# Mutations in a minibinder against a Clostridia HTH AsnC-type protein

The target was an HTH AsnC-type domain-containing protein from Clostridia, and the binder was a 69-residue minibinder.

Target sequence: MKENSLDHIDQQILELLTANSHESLISIAEKVGLSRTAAKNRIDALERSGVIEQYSVVLNPEKMGRNVSVFFDLQVAPAYLRTVADSLCAEKAVTDIYLMTGSGRLHVHAVLELNQDLEQFMLEKLYALPGIEHVDSNLIISRIKTRKGIRI

Starting binder sequence: SEKRIELVLRFPNGNQFDMVLIERPGRARATFLDVRAGNRYTYLGRTAVEVFQEAMGKILAIYEESLRQ

Backbone model:
């Protein structure tokens, strides 16, 4: 990363795309003072280098009919840590998984309905897995700020 | 053989429920404390699925009632 430092144009492109991933190539080029071809080449290079990791949408769970974002702090016996992490990575409801410092801690964020979806997830995806010893579940009051990767 | 898990559920309005779920072959128990009210609830049954479903039903009912106040 440091040896491939971003210049001011790269930073401007990233700011535009972070603000609106639908920003057109023509608009980006005009705003940063490049031809369309030059802007495309810079964006392509940012993608190839992995600076732009992926494009995605951030959805409002309430408007999707999902009523709750839940943060789970899981204590997992070390022998089962990979098994638990792999199983949870496969779940569509799970949006983020982090291995935390300390012994056997996973931080899992999921978007679930408070009805049977939450119940079912806790039974089938948390209780049923071997090695999970403690589950601390925090239902999120509101989404003040959400971050997917680094934002400029 | 016994499977035991501790579950803490915290809801946006400050409700909190501390549950212990225990399962042995043919026998299960879910016990939870409604932290706000100080009430304890115990559910006995044959499987963890059965007793957890009963406990969660009560937890969600308490939470939903809290929202109406």
């Amino acid at each position: 990363m440091k040896e491939n430092s971003l210049d001011h144009i790269d930073q401007q492109i990233l700011e535009l795309l972070t603000a609106n991933s639908h920003e057109s190539l023509i608009s980006i080029a005009e705003k940063v003072g490049l031809s369309r071809t030059a802007a495309k080449n810079r964006i392509d290079a940012l993608e190839r280098s992995g600076v732009i990791e992926q494009y995605s949408v951030v959805l409002n769970p309430e408007k999707m009919g999902r009523n709750v974002s839940v943060f789970f702090d899981l204590q997992v016996a070390p022998a089962y840590l990979r098994t638990v992490a792999d199983s949870l990575c496969a779940e569509k409801a799970v949006t983020d998984i982090y291995l935390m410092t300390g012994s056997g801690r996973l931080h899992v964020h999921a978007v679930l309905e408070l009805n049977q979806d939450l119940e079912q997830f806790m039974l089938e995806k948390l209780y049923a897995l071997p090695g999970i010893e403690h589950v601390d579940s925090n239902l999120i009051i509101s989404r003040i700020k959400t971050r997917k990767g680094i934002r400029i | 053989s016994e499977k035991r898990i501790e579950l803490v559920l915290r809801f946006p309005n400050g409700n909190q429920f501390d549950m212990v779920l225990i399962e042995r072959p043919g026998r299960a128990r879910a016990t939870f404390l409604d932290v706000r009210a100080g009430n304890r609830y115990t559910y006995l049954g044959r499987t963890a699925v059965e007793v957890f479903q009963e406990a969660m039903g009560k937890i969600l009912a308490i939470y939903e009632e809290s929202l109406r106040q």

The site on the target comprised a helical stretch from Asn115 to Ala128, a connecting loop, and a strand from Glu133 to Leu139 with the residues just beyond it. Nothing was measured in a lab: structures were predicted, and each effect was judged from the modelled interface.

## Candidate 1: Arg10→Tyr

With Arg10→Tyr in the binder's first strand, this candidate underperformed the starting design in silico. The mutation exchanged a flexible, positive side chain for a neutral aromatic one. Neither design could be placed reliably on the target, so no contacts explained the difference. The starting design remained the running best.

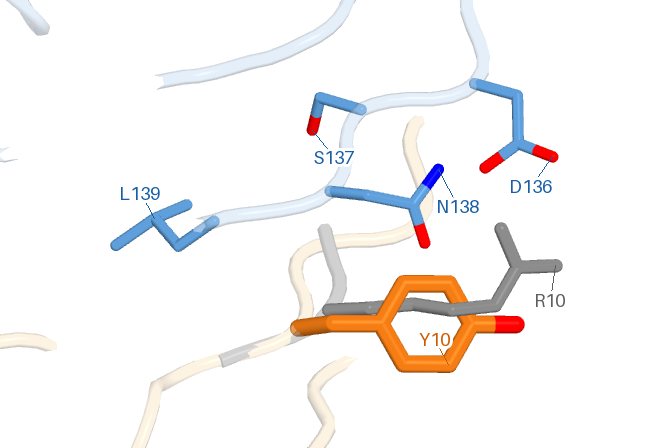
Binder Arg10→Tyr near target Asp136, Ser137, Asn138 and Leu139, with the old side chain gray, the new one orange and the target residues blue. Only one of the repeated predictions is pictured each time, with dashes for its possible hydrogen bonds; the text counts only contacts that most of the models share.

## Candidate 2: Leu60→Phe

Leu60→Phe, in the binder's helix, outperformed the starting design by a wide margin in silico. With leucine the binding mode had been uncertain, whereas now a defined complex appeared, with Phe60 resting against Asn115 and Glu119 of the target helix. The broad ring probably covered this surface better than leucine could, since even polar residues offer carbon atoms to pack against. Phe60 was carried forward in the new running best.

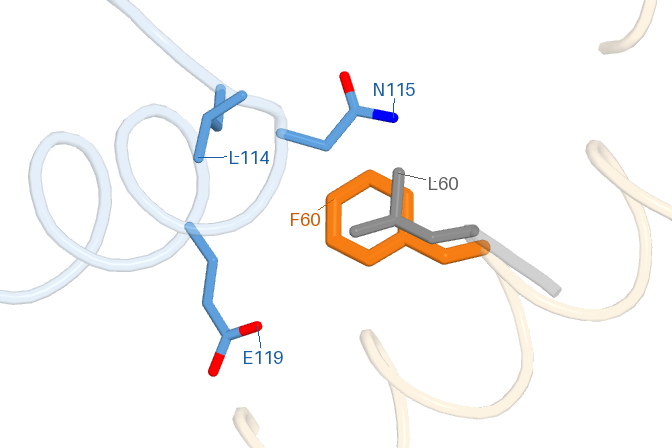
Binder Leu60→Phe beside target Leu114, Asn115 and Glu119.

## Candidate 3: Lys3→Tyr and Phe60→Asn

Combining Lys3→Tyr in the first strand with Phe60→Asn in the helix gave a candidate that heavily underperformed in silico. In the running best, Lys3 lay against target Tyr127 and hydrogen-bonded to its backbone, while Phe60 covered target Asn115 and Glu119. The double mutant had no dependable placement and was dropped. Loss of the ring at position 60 was a plausible cause, given candidate 2, but its effect could not be separated from that of Tyr3.

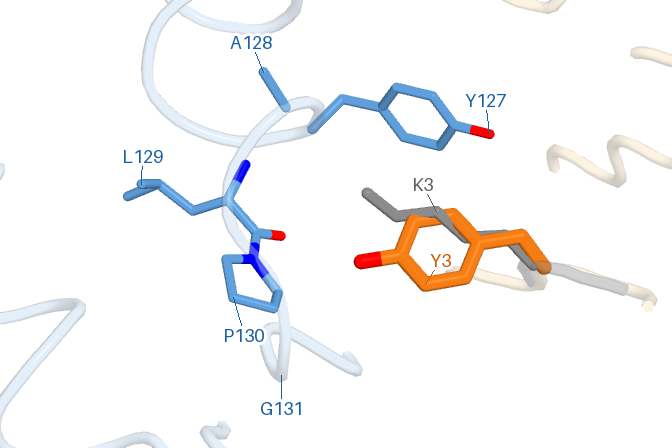
Binder Lys3→Tyr, laid onto the earlier design's pose, near target Tyr127, Ala128 and Leu129.

## Candidate 4: Glu6→Asp

The first-strand mutation Glu6→Asp underperformed the running best in silico. Glu6 had paired through its backbone with target Glu133 and Val135, and had also hydrogen-bonded to and leaned against target His134. Aspartate preserved the pairing but lost the histidine, and a new contact between binder Gln53 and target Glu119 did not compensate. With the same charge but one less methylene group, aspartate was probably too short. Glu6 was retained.

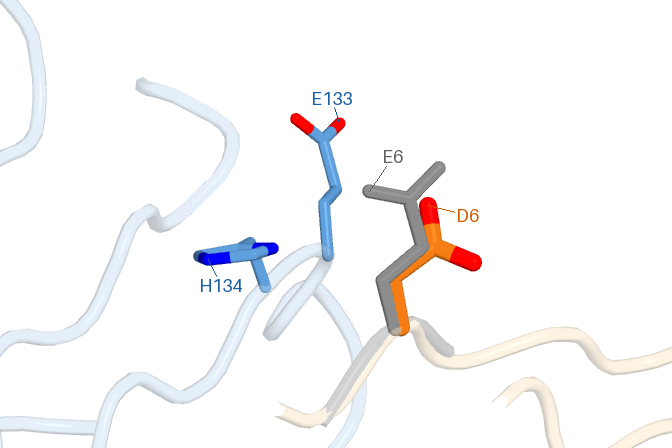
Binder Glu6→Asp next to target Glu133 and His134.

## Candidate 5: Lys3→Leu and Phe52→Gly

Lys3→Leu in the first strand and Phe52→Gly in the helix together underperformed by a large margin in silico. Phe52 had sat against target Glu119, Met122 and Leu123, and Lys3 had engaged target Tyr127, but the mutant had no well-defined complex. Glycine removes the packing surface and tends to loosen helices, while a leucine side chain cannot donate a hydrogen bond. Either mutation could have contributed, and neither was kept.

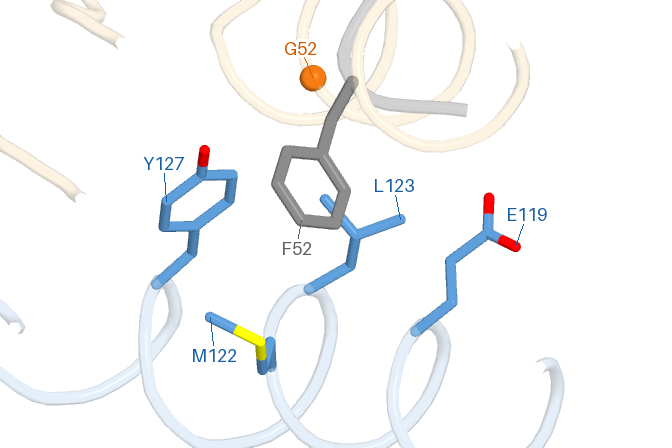
Binder Phe52→Gly facing target Glu119, Met122, Leu123 and Tyr127.

## Candidate 6: Ala48→Leu

In silico, the helix mutation Ala48→Leu greatly underperformed the running best. Both residues touched target Tyr127, but the surrounding contacts shifted. Binder Leu7 gained target Met122 and binder Phe52 gained Tyr127, while binder Lys3, Ile5 and Leu9 lost their packing against target Tyr127, Ile132 and Met122, respectively. This suggested that leucine was too bulky for the space and disturbed the seating of the first strand. Ala48 stayed.

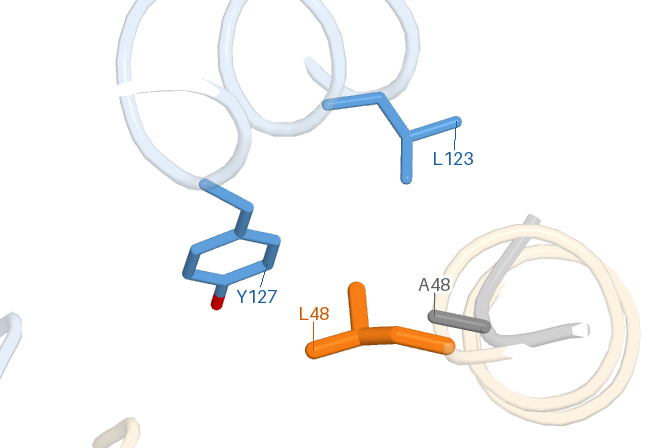
Binder Ala48→Leu beside target Leu123 and Tyr127.

## Candidate 7: Phe52→Leu

The candidate carrying Phe52→Leu in the helix underperformed in silico. Phenylalanine had spanned target Glu119, Met122 and Leu123, whereas leucine reached only Leu123. Binder Val49 also lost its contact with that target leucine. Hydrophobic character alone therefore seemed insufficient at position 52, where the breadth of the ring probably mattered. The running best kept Phe52.

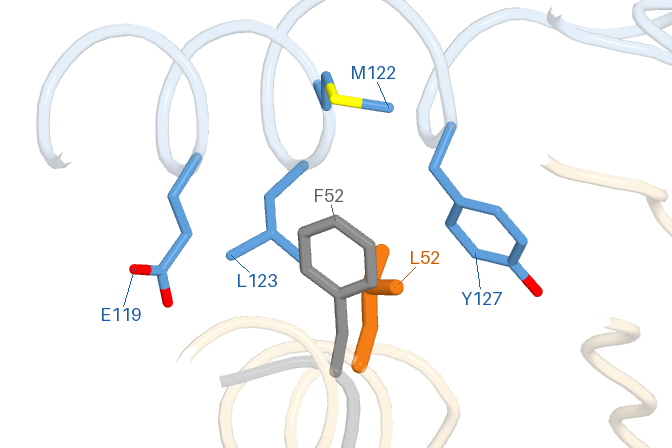
Binder Phe52→Leu with target Glu119, Met122, Leu123 and Tyr127.

## Candidate 8: Leu7→Phe

The candidate carrying Leu7→Phe in the first strand outperformed the running best in silico. Leucine had contacted Val135 on the target strand, and phenylalanine held that contact while extending to Met122 on the target helix. The larger side chain appeared to fill the nonpolar space between the two elements more completely. Phe7 joined Phe60 in the running best.

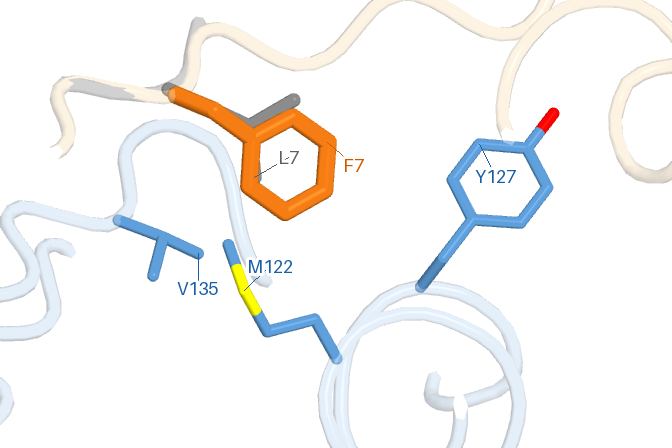
Binder Leu7→Phe among target Met122, Tyr127 and Val135.

## Candidate 9: Leu9→Trp

Further along the same strand, Leu9→Trp underperformed in silico. Leucine had touched target Met122, and tryptophan added target Leu118 and Ser137. Elsewhere, however, binder Lys3 lost its hydrogen bond to the backbone of target Leu129, and binder Arg10 lost its bond to target Asn138. Making room for the indole may have shifted the strand, costing more than the extra packing returned. Leu9 was retained.

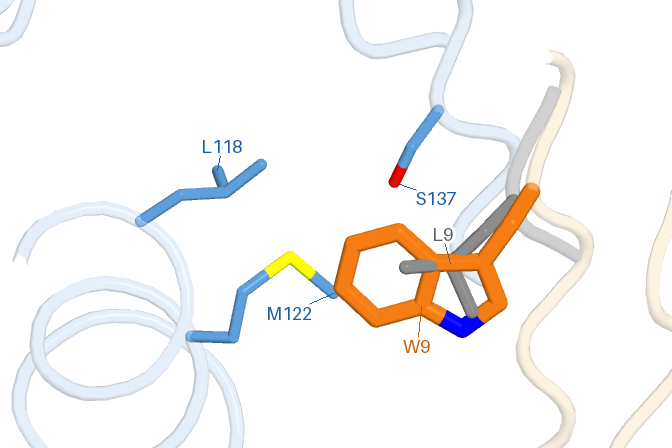
Binder Leu9→Trp near target Leu118, Met122 and Ser137.

## Candidate 10: Phe7→Ala and Arg10→Glu

The first-strand pair Phe7→Ala and Arg10→Glu underperformed severely in silico. Phe7 had bridged target Met122 and Val135. Arg10 had formed a salt bridge with target Asp136, packed and hydrogen-bonded with Asn138, and paired through its backbone with Ser137 and Leu139.

The mutant could not be positioned with confidence and was set aside. Alanine probably left a hydrophobic gap, and glutamate would have brought a negative charge close to target Asp136, but the share of each mutation was unresolved.

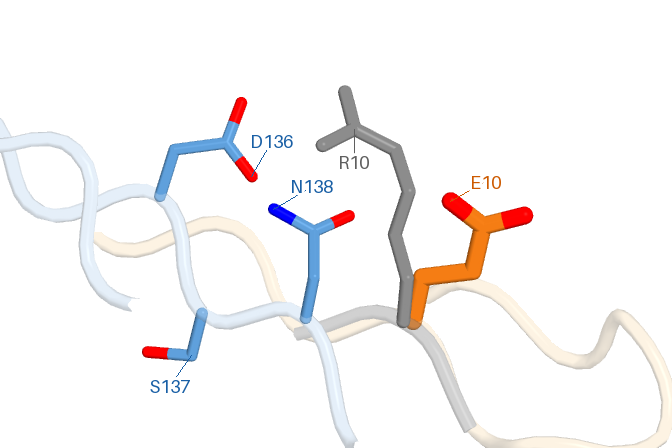
Binder Arg10→Glu, laid onto the earlier design's pose, near target Asp136, Ser137 and Asn138.

## Candidate 11: Ile5→Val and Val49→Arg

Ile5→Val in the first strand and Val49→Arg in the helix together outperformed the running best in silico. Ile5 had contacted target Tyr127, Ile132, Glu133 and Val135, of which the smaller valine kept only Tyr127. Binder Phe7 now reached that tyrosine too. Arg49 preserved the packing that Val49 had made against target Leu123 and added a salt bridge to target Glu124.

Arginine can suit such a boundary, laying its carbon chain on a hydrophobic residue while its tip meets an acid. The gain could have come from that pairing, from repacking around Val5, or from both. Both mutations entered the running best.

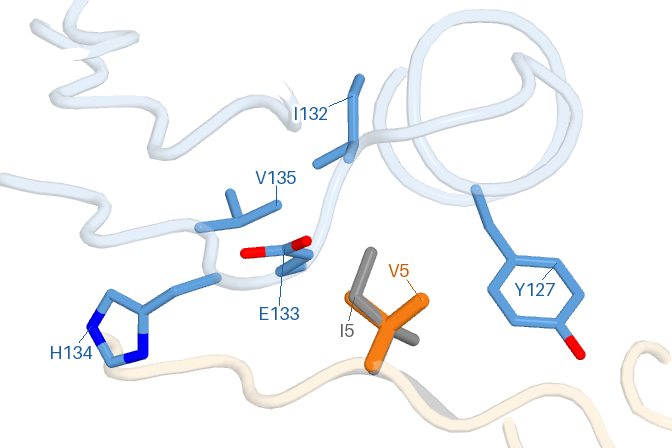
Binder Ile5→Val near target Tyr127, Ile132, Glu133 and Val135.

## Candidate 12: Leu21→Gln

Leu21→Gln, in the binder's second strand, performed about level with the running best in silico. Glutamine lay against target Tyr127 as leucine had, and binder Phe60 regained a contact with target Glu119 that was absent from the running best. The contact at position 21 apparently did not require a fully hydrophobic side chain. The mutation was not carried forward.

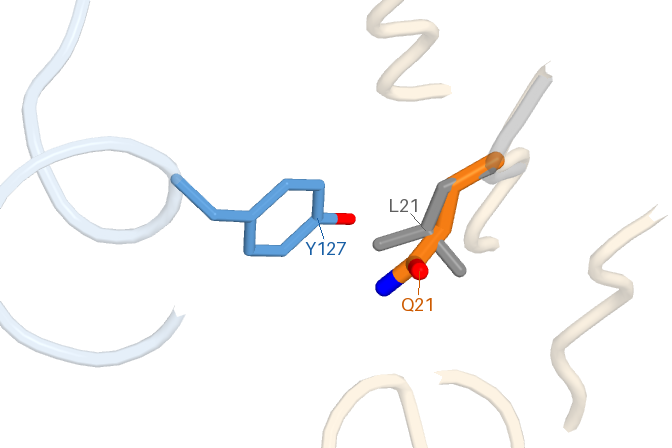
Binder Leu21→Gln beside target Tyr127.

## Candidate 13: Val8→Asn

Val8→Asn in the first strand made no appreciable difference in silico. Like valine, asparagine paired through its backbone with target Val135 and Ser137 and rested against Asp136. It added packing and a hydrogen bond with target His134, and binder Phe60 again picked up target Glu119. The new hydrogen bond may merely have replaced one with water. The running best kept Val8.

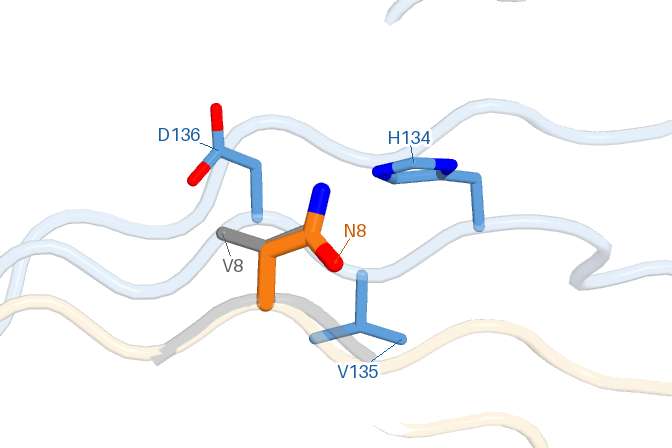
Binder Val8→Asn alongside target His134, Val135 and Asp136.

## Candidate 14: Val8→Ile

At the same position, Val8→Ile roughly matched the running best in silico. Isoleucine preserved valine's backbone pairing and its contact with target Asp136, and also reached target His134. Since neither a polar nor a nonpolar addition helped, position 8 seemed to contribute mainly through its backbone. Valine again stayed.

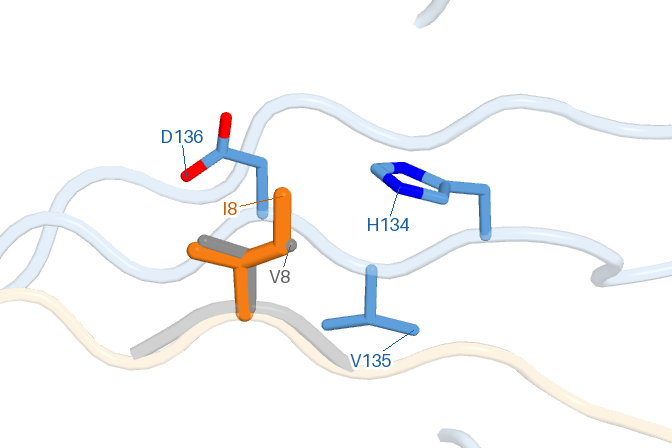
Binder Val8→Ile alongside target His134, Val135 and Asp136.

## Candidate 15: Leu9→Gln

In silico performance was essentially unchanged by Leu9→Gln in the first strand. Leucine's packing against target Met122 gave way to hydrogen bonds with the backbone and side chain of target Ser137, while binder Met56 came into contact with Met122. These changes may have balanced out. Set beside the tryptophan result, this suggested that position 9 tolerated polarity better than bulk. The running best kept Leu9.

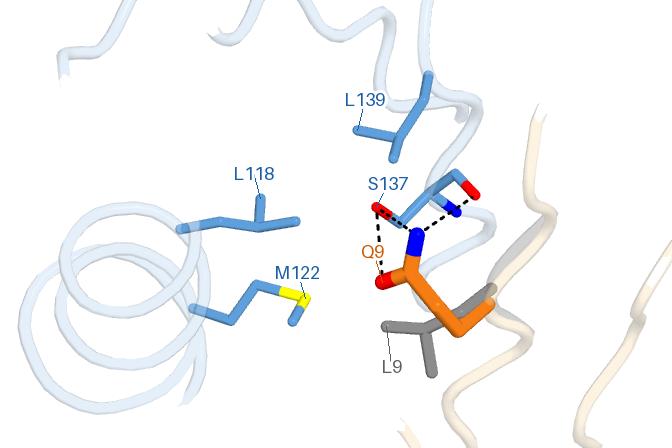
Binder Leu9→Gln among target Leu118, Met122, Ser137 and Leu139.

## Candidate 16: Val5→Ile and Ala48→Leu

With Val5→Ile in the first strand and Ala48→Leu in the helix, this candidate underperformed in silico. Both positions stayed against target Tyr127, with Ile5 adding target Ile132 and Leu48 adding target Leu123. Crowding around the tyrosine would agree with candidate 6, although the two mutations were not separated in this background. Neither was adopted.

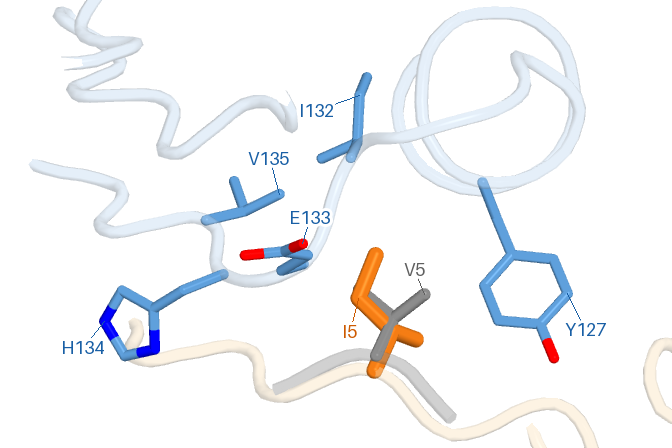
Binder Val5→Ile near target Tyr127, Ile132, Glu133 and Val135.

## The final design and what the target wants

Candidate 11 was the best design overall. It carried Ile5→Val, Leu7→Phe, Val49→Arg and Leu60→Phe, far outperformed the starting design in silico, and had a confidently predicted interface.

Final binder sequence: SEKRVEFVLRFPNGNQFDMVLIERPGRARATFLDVRAGNRYTYLGRTAREVFQEAMGKIFAIYEESLRQ

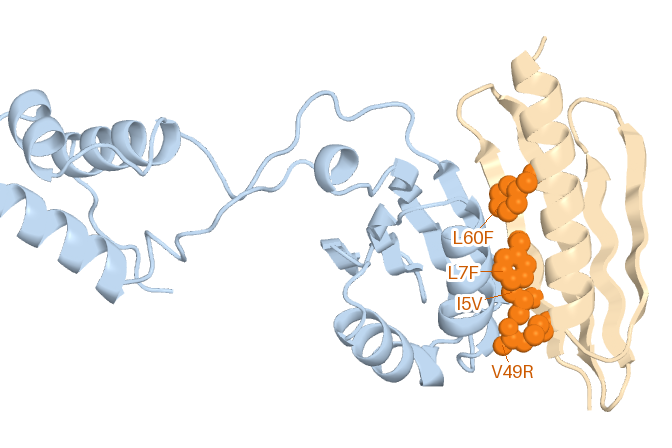
The final complex, with the target pale blue, the binder pale orange and the side chains that differ from the start shown as orange spheres.

The predictions favored a binder that paired a strand with the target's Glu133 to Leu139 strand, using the backbone of binder positions 6, 8 and 10. On that strand they favored a glutamate at 6, long enough to reach target His134, and a phenylalanine at 7, linking target Met122, Tyr127 and Val135. Arginine at 10 complemented target Asp136 and Asn138, and lysine at 3 bonded to the target backbone at Tyr127 and Leu129, although Lys3 was never mutated alone.

Against the target helix, the predictions favored aromatic rings at binder positions 52 and 60, where phenylalanine outperformed leucine, and a small residue at 48 beside target Tyr127. Valine at 5 and arginine at 49, the latter facing target Glu124, were favored as a pair. Binder positions 8, 9 and 21 were more permissive, each accepting a modestly sized amide side chain.

The changes to avoid, by these predictions, were extra bulk at binder positions 9 and 48, a shorter acid at 6, loss of the rings at 7, 52 and 60, and probably a negative charge at 10. Added contacts alone did not ensure better predicted binding, particularly when a larger side chain disturbed contacts that were already in place.